Scientist: The target is ferredoxin from Thermoactinomycetaceae.

Target sequence: MSKVQVMCDGTLFQYEATEGSNFLLEAISESIPIPFKCTKGNCAKCYVKITSGGDHLSEPTEREYHHIGEEGLAEGNRLACQCFVYGDVEAVIEPR

Starting binder: MRKLRKMVELVRDKAKKLANFIKNNPEFYEELRKAGLIDEMRDLIERLERVLREGRSEEEYRKMIREYLRLMNKLLNVIQ

Here is the predicted structure of the unmutated complex.
């Protein structure tokens, strides 16, 4: 299990994620109000900013490069539906 | 064995919470129901409960965790 910490709109959520699980689905299971419309990266609604442990997530996908760009990815921005969790991570989510 | 059992308990609770979220979101519910995944989620939860009551081996626990992850991936592939 990996320890995940998410700040969403001023509320701190702390939980454990199964290694290899999807960031978006784990956040949903913890009742975090993360915006999304799809799970394929097409809508780009599930933005998260990784503040720690970004190297513990799966590599950025082509969809993430398309919507976020190299500079945005370097700043820690990801699409939650494209992220799989393999280690401890901290993130910020702003509901939209 | 005790660590794996706690992981299965956590996965059982996560599966229940995810199922409740889907039930309360009709758009996602209907898409998943048509794909048979609502039934698969129900079956997984029942099996998780049974393994927690009757399970005797680490392999049974590991199998249930793998099945949870497999179902999670199926959900990702269906929601459009």
């Amino acid at each position: 299990m990996s320890k995940v910490q998410v700040m969403c709109d001023g509320t701190l959520f702390q939980y454990e994620a199964t290694e290899g699980s999807n960031f978006l689905l784990e956040a949903i299971s913890e009742s975090i109000p993360i915006p999304f419309k799809c799970t394929k990266g097409n809508c780009a609604k599930c933005y998260v900013k990784i503040t720690s442990g970004g190297d513990h997530l799966s590599e950025p996908t082509e969809r993430e490069y398309h919507h976020i760009g190299e500079e945005g990815l370097a700043e820690g921005n990801r699409l939650a539906c494209q992220c799989f969790v393999y280690g401890d991570v901290e993130a910020v989510i702003e509901p939209r | 064995m005790r660590k794996l059992r706690k992981m299965v308990e956590l996965v059982r609770d996560k599966a229940k919470k995810l199922a409740n979220f889907i039930k309360n979101n009709p758009e996602f519910y209907e898409e998943l129901r048509k794909a048979g995944l609502i039934d698969e989620m129900r079956d997984l939860i029942e099996r998780l409960e049974r393994v927690l009551r009757e399970g005797r081996s680490e392999e049974e626990y590991r199998k249930m965790i793998r099945e949870y992850l497999r179902l999670m991936n199926k959900l990702l592939n269906v929601i459009q």

All structures and binding outcomes here are computed predictions, not measurements.

Is Q80S, in the binder's terminal loop, expected to keep, gain or lose binding?

Colleague: It is predicted to gain binding. Glutamine rests against target K40, whereas serine only grazes target C38. A small side chain may fit this end more easily. The mutant becomes the template, the design that subsequent replacements build on.

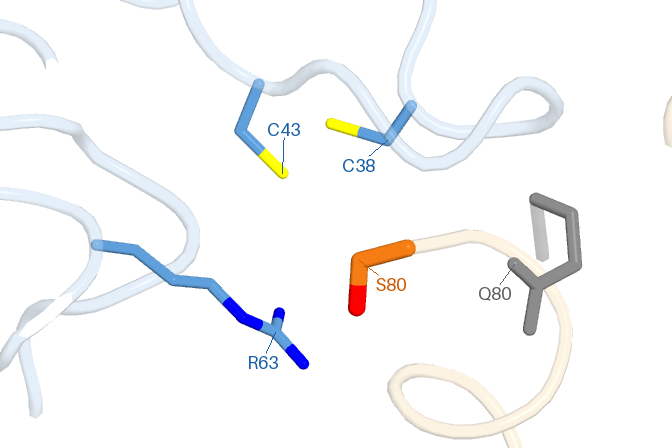
Q80S near target C38, C43 and R63, with the old binder laid onto the new pose, the old side chain gray, the new one orange and target residues blue. Only one of the repeated predictions is pictured each time, with dashes for its possible hydrogen bonds; the discussion ignores those that don't recur across predictions.

Scientist: Could F28Y, in helix 2, give the binder a tighter hold?

Colleague: No, a looser hold is predicted. The ring still meets target F36, and the added hydroxyl hydrogen-bonds to the backbone of target K37. That bond may not repay the cost of taking a polar group out of water.

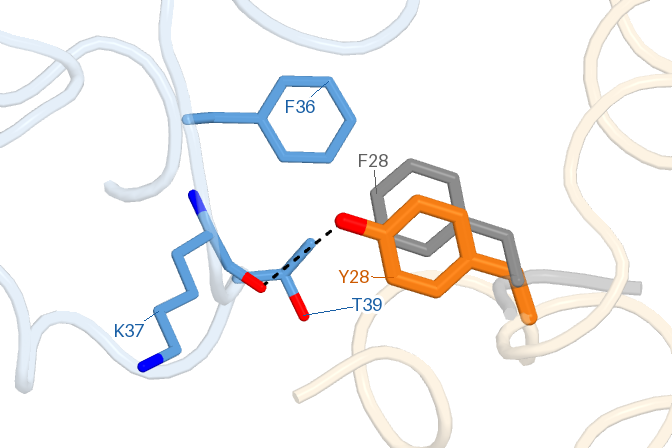
F28Y beside target F36, K37 and T39.

Scientist: Does L76A, in binder helix 4, retain, exceed or fall short of the template's binding?

Colleague: It is predicted to fall far short. Leucine lies against target N22, L25 and F84, while alanine reaches only N22, probably leaving a hydrophobic patch uncovered.

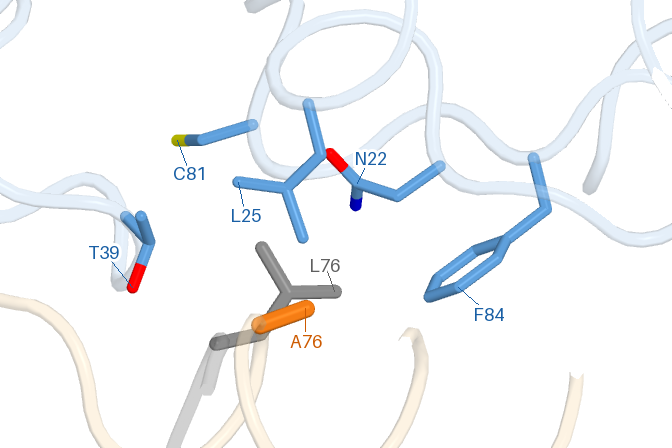
L76A among target N22, L25, C81 and F84.

Scientist: With S80Y at the binder's tip, does binding go down?

Colleague: Yes, predicted binding drops sharply. Serine only brushes target C38, whereas tyrosine presses against C38 and G41. The extra contact brings no benefit, perhaps because the bulky ring crowds this target loop.

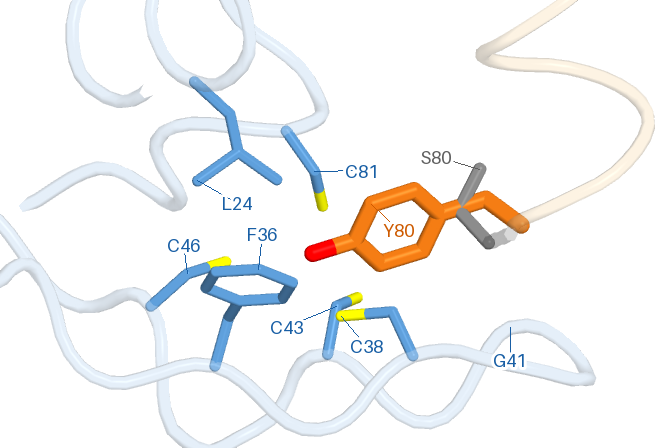
S80Y with target residues including C38, G41, C43 and C81.

Scientist: With L76Y in helix 4, does the binder still hold on as well?

Colleague: No, it is expected to hold on far less well. Tyrosine keeps target N22 and F84 but loses L25. Its flat, rigid ring seems unable to follow the surface that branched leucine fits.

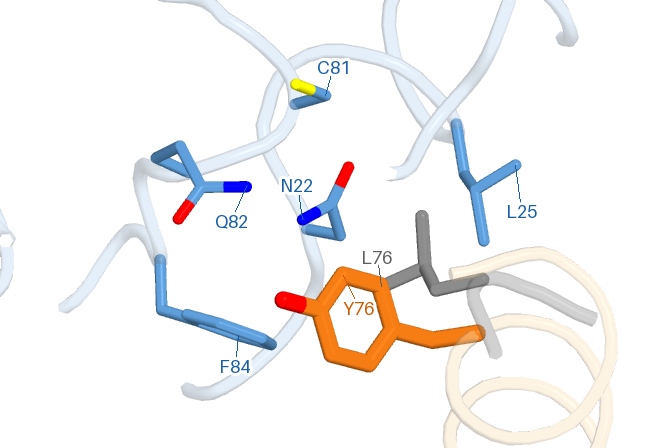
L76Y among target N22, L25, Q82 and F84.

Scientist: Should we expect F28R, in binder helix 2, to keep, gain or lose binding?

Colleague: Expect it to lose binding. Arginine gives up the contact with target F36 and, like tyrosine, hydrogen-bonds to the target's K37 backbone. Binder K17 gains a salt bridge to target E30, yet the result suggests that a polar group is unwelcome at position 28.

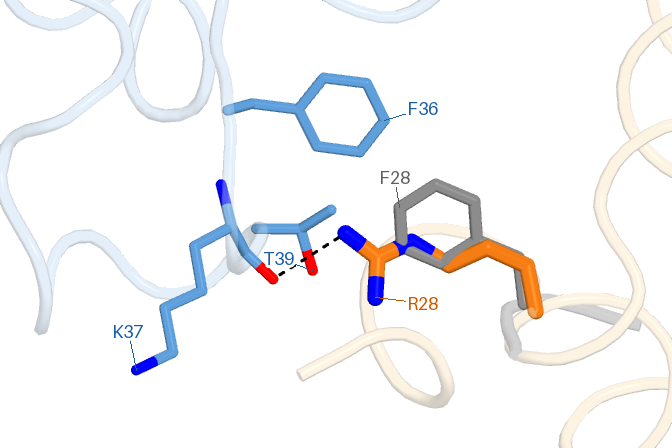
F28R beside target F36, K37 and T39.

Scientist: Could L18A, in helix 1, tighten the binder's hold?

Colleague: No, the predicted hold is much looser. Leucine nestles against I28 on a target helix, and with alanine the binder cannot be placed reliably. That hydrophobic contact may be an anchor that a methyl group is too short to supply.

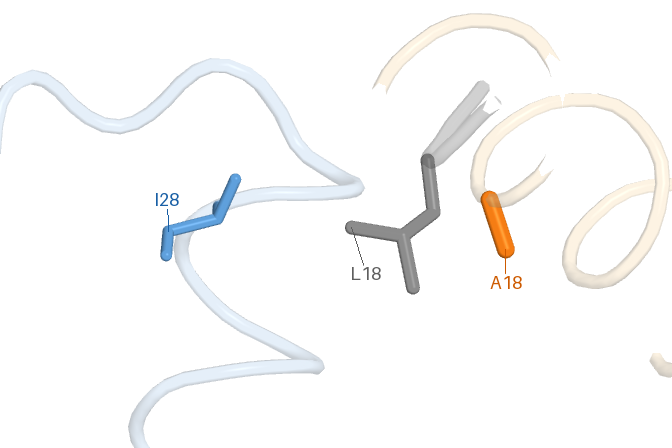
L18A near target I28.

Scientist: Does K14Y, in binder helix 1, match, exceed or fall short of the template?

Colleague: Its computed binding falls far short. Lysine forms salt bridges with target E26 and E30, hydrogen-bonds to the backbone of target E16 and touches target S29. The mutant has no dependable bound arrangement, plausibly because neutral tyrosine cannot pair with those acidic residues as lysine does.

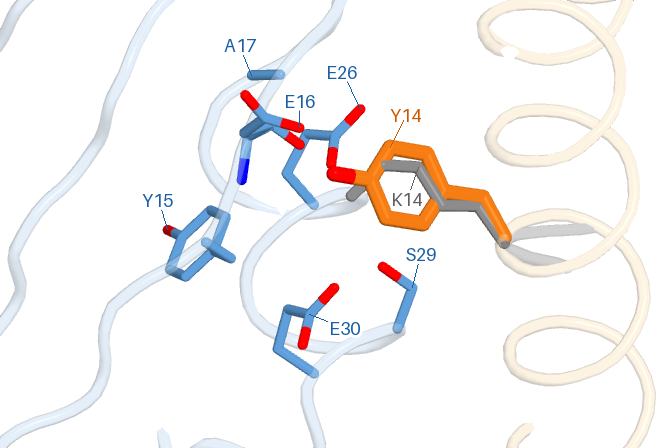
K14Y laid onto the earlier design's pose, near target E16, E26, S29 and E30.

Scientist: After L10I, also in binder helix 1, does binding drop?

Colleague: Yes, it is predicted to drop. Leucine touches target M1 and E16, but isoleucine keeps only M1. The two are the same size, so branching closer to the backbone may be what costs the contact.

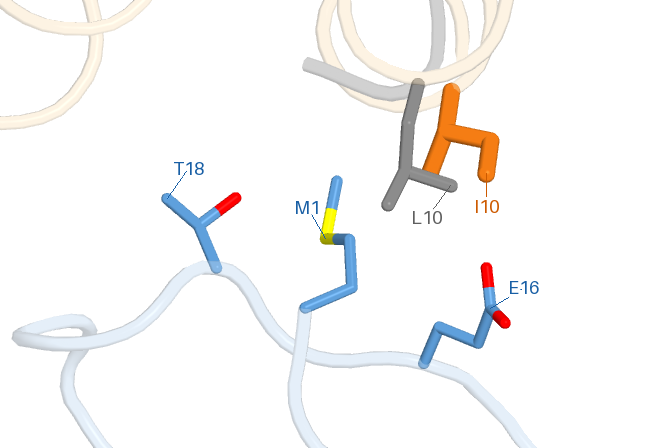
L10I beside target M1, E16 and T18.

Scientist: Does the binder hold on as well with L76Q in helix 4?

Colleague: No, its modelled hold is weaker. Glutamine keeps target N22 and F84, loses L25 and adds a hydrogen bond to the backbone of target C81. That bond may explain why the loss is milder than with alanine or tyrosine.

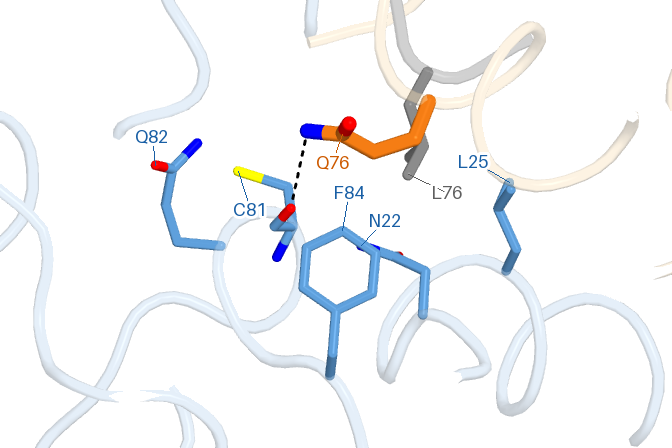
L76Q among target N22, L25, C81 and F84.

Scientist: Is L76E, at the same binder position, likely to keep, gain or lose binding?

Colleague: A large loss is predicted. Glutamate also keeps target N22 and F84 without L25, and binder L10 slips off target E16. Since glutamine has a similar shape, the heavier penalty probably comes from putting a negative charge against a partly hydrophobic surface.

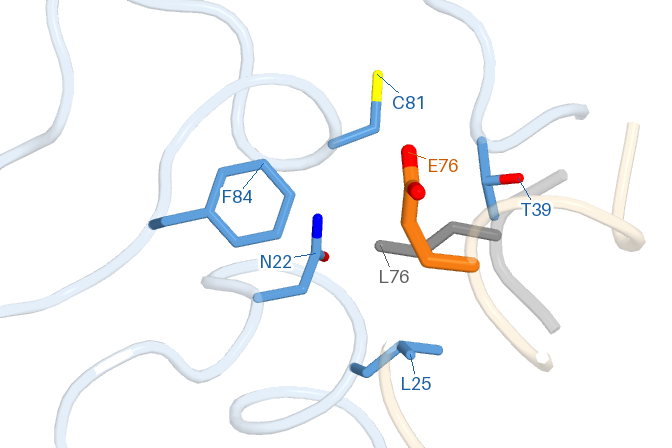
L76E among target N22, L25, T39 and F84.

Scientist: Could L18P, in helix 1, give the binder a firmer grip?

Colleague: No, a far looser grip is predicted, with no trustworthy placement on the target. Proline removes the side chain that meets target I28 and may also distort the helix, although the alanine mutant suggests that losing leucine is damaging enough.

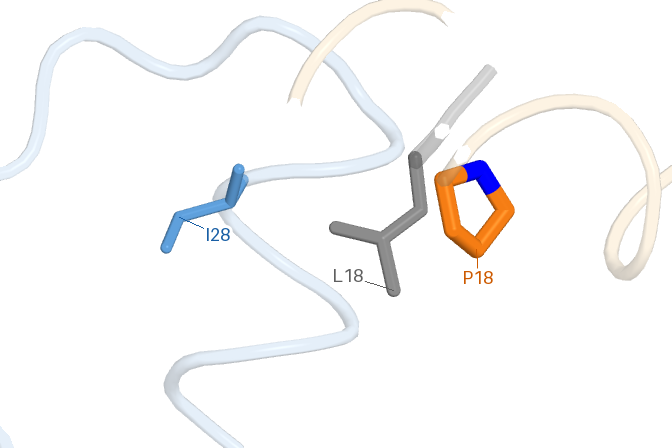
L18P near target I28.

Scientist: Does V11A, in binder helix 1, retain, exceed or fall short of the template's binding?

Colleague: It retains about the same predicted binding. Valine only skims target T18, so little seems lost when alanine makes no lasting contact. Binder L18 also picks up target L25. With no clear gain, the template keeps valine.

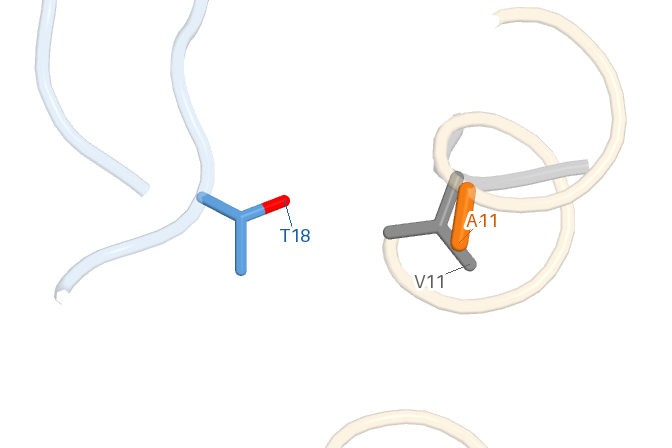
V11A near target T18.

Scientist: Does binding go down with K14L, in the same helix?

Colleague: Yes, computed binding goes down steeply, and the binder's position becomes uncertain. Leucine's side chain can make neither the salt bridges to target E26 and E30 nor the hydrogen bond to target E16. Together with the tyrosine mutant, this points to the importance of lysine's charged tip.

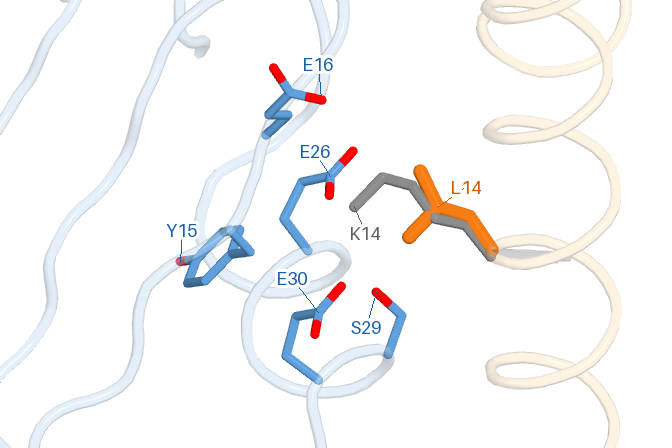
K14L laid onto the earlier design's pose, near target E16, E26, S29 and E30.

Scientist: With F28L in helix 2, does the binder hold on as well as before?

Colleague: Yes, and it is predicted to hold even better. Phenylalanine leans on target F36, whereas leucine has no consistent target contact, so its own contacts do not explain the gain. Elsewhere, binder K17 forms a salt bridge with target E30, binder I79 meets target F36, and binder S80 makes a backbone-to-backbone hydrogen bond with target G41. The smaller nonpolar side chain may let the binder settle more favorably. F28L joins Q80S in the template.

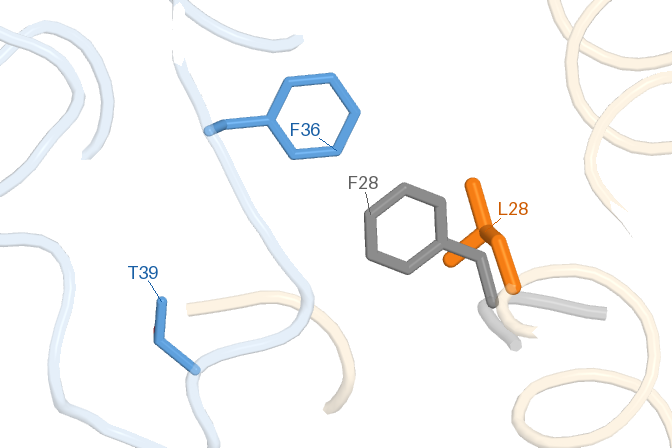
F28L beside target F36 and T39.

Scientist: On this template, is L76E in helix 4 expected to keep, gain or lose binding?

Colleague: It is again expected to lose heavily. Leucine now contacts target N22, L25, C81 and F84, and glutamate keeps only N22. The salt bridge from binder K17 to target E30 also disappears. An acidic side chain seems to suit this patch poorly on either template, so leucine stays.

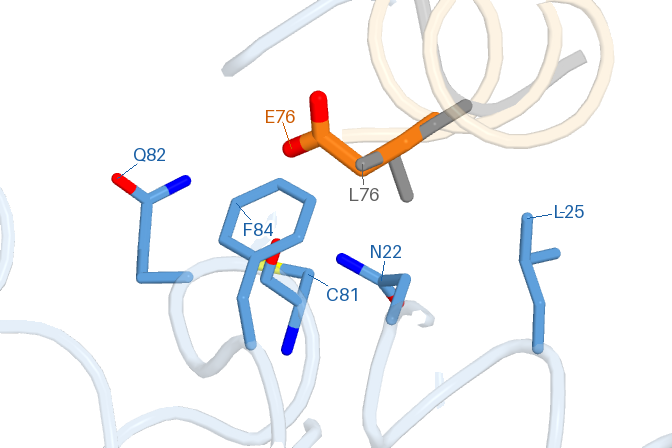
L76E among target N22, L25, C81 and F84.

Scientist: Which design comes out best overall?

Colleague: The Q80S/F28L mutant, which is predicted to bind far better than the starting binder and has a confidently modelled interface.

Its sequence: MRKLRKMVELVRDKAKKLANFIKNNPELYEELRKAGLIDEMRDLIERLERVLREGRSEEEYRKMIREYLRLMNKLLNVIS

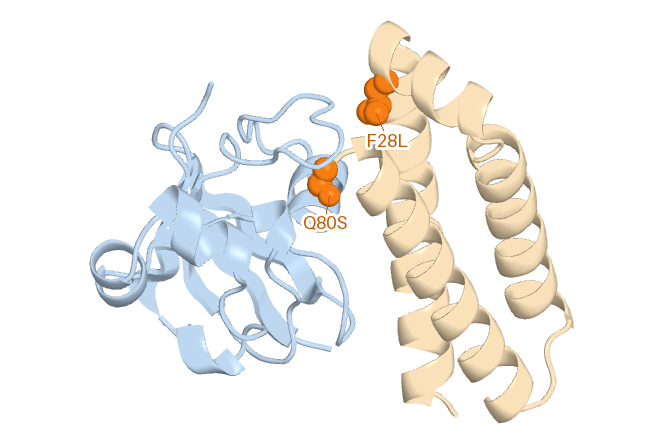
The whole final complex, with the target pale blue, the binder pale orange and the Q80S/F28L side chains as orange spheres.

Scientist: What does this target want from a binder?

Colleague: The predictions favor lysine at binder position 14, facing target E26 and E30, and two leucine anchors: position 18 against target I28, and position 76 against target N22, L25, C81 and F84. They also prefer leucine to isoleucine at binder position 10, a modest nonpolar side chain at 28 and a small one such as serine at 80. Position 11 tolerates alanine. Binder F21 touches target I28 and F36, and binder E31 pairs with target K40, but no mutant tests either position.

In the binder, the predictions argue against removing the charge at 14, putting alanine or proline at 18, or placing a bulky ring at 80. They also disfavor small, aromatic, polar or acidic replacements at 76 and polar tips at 28, even when these add a hydrogen bond to the target.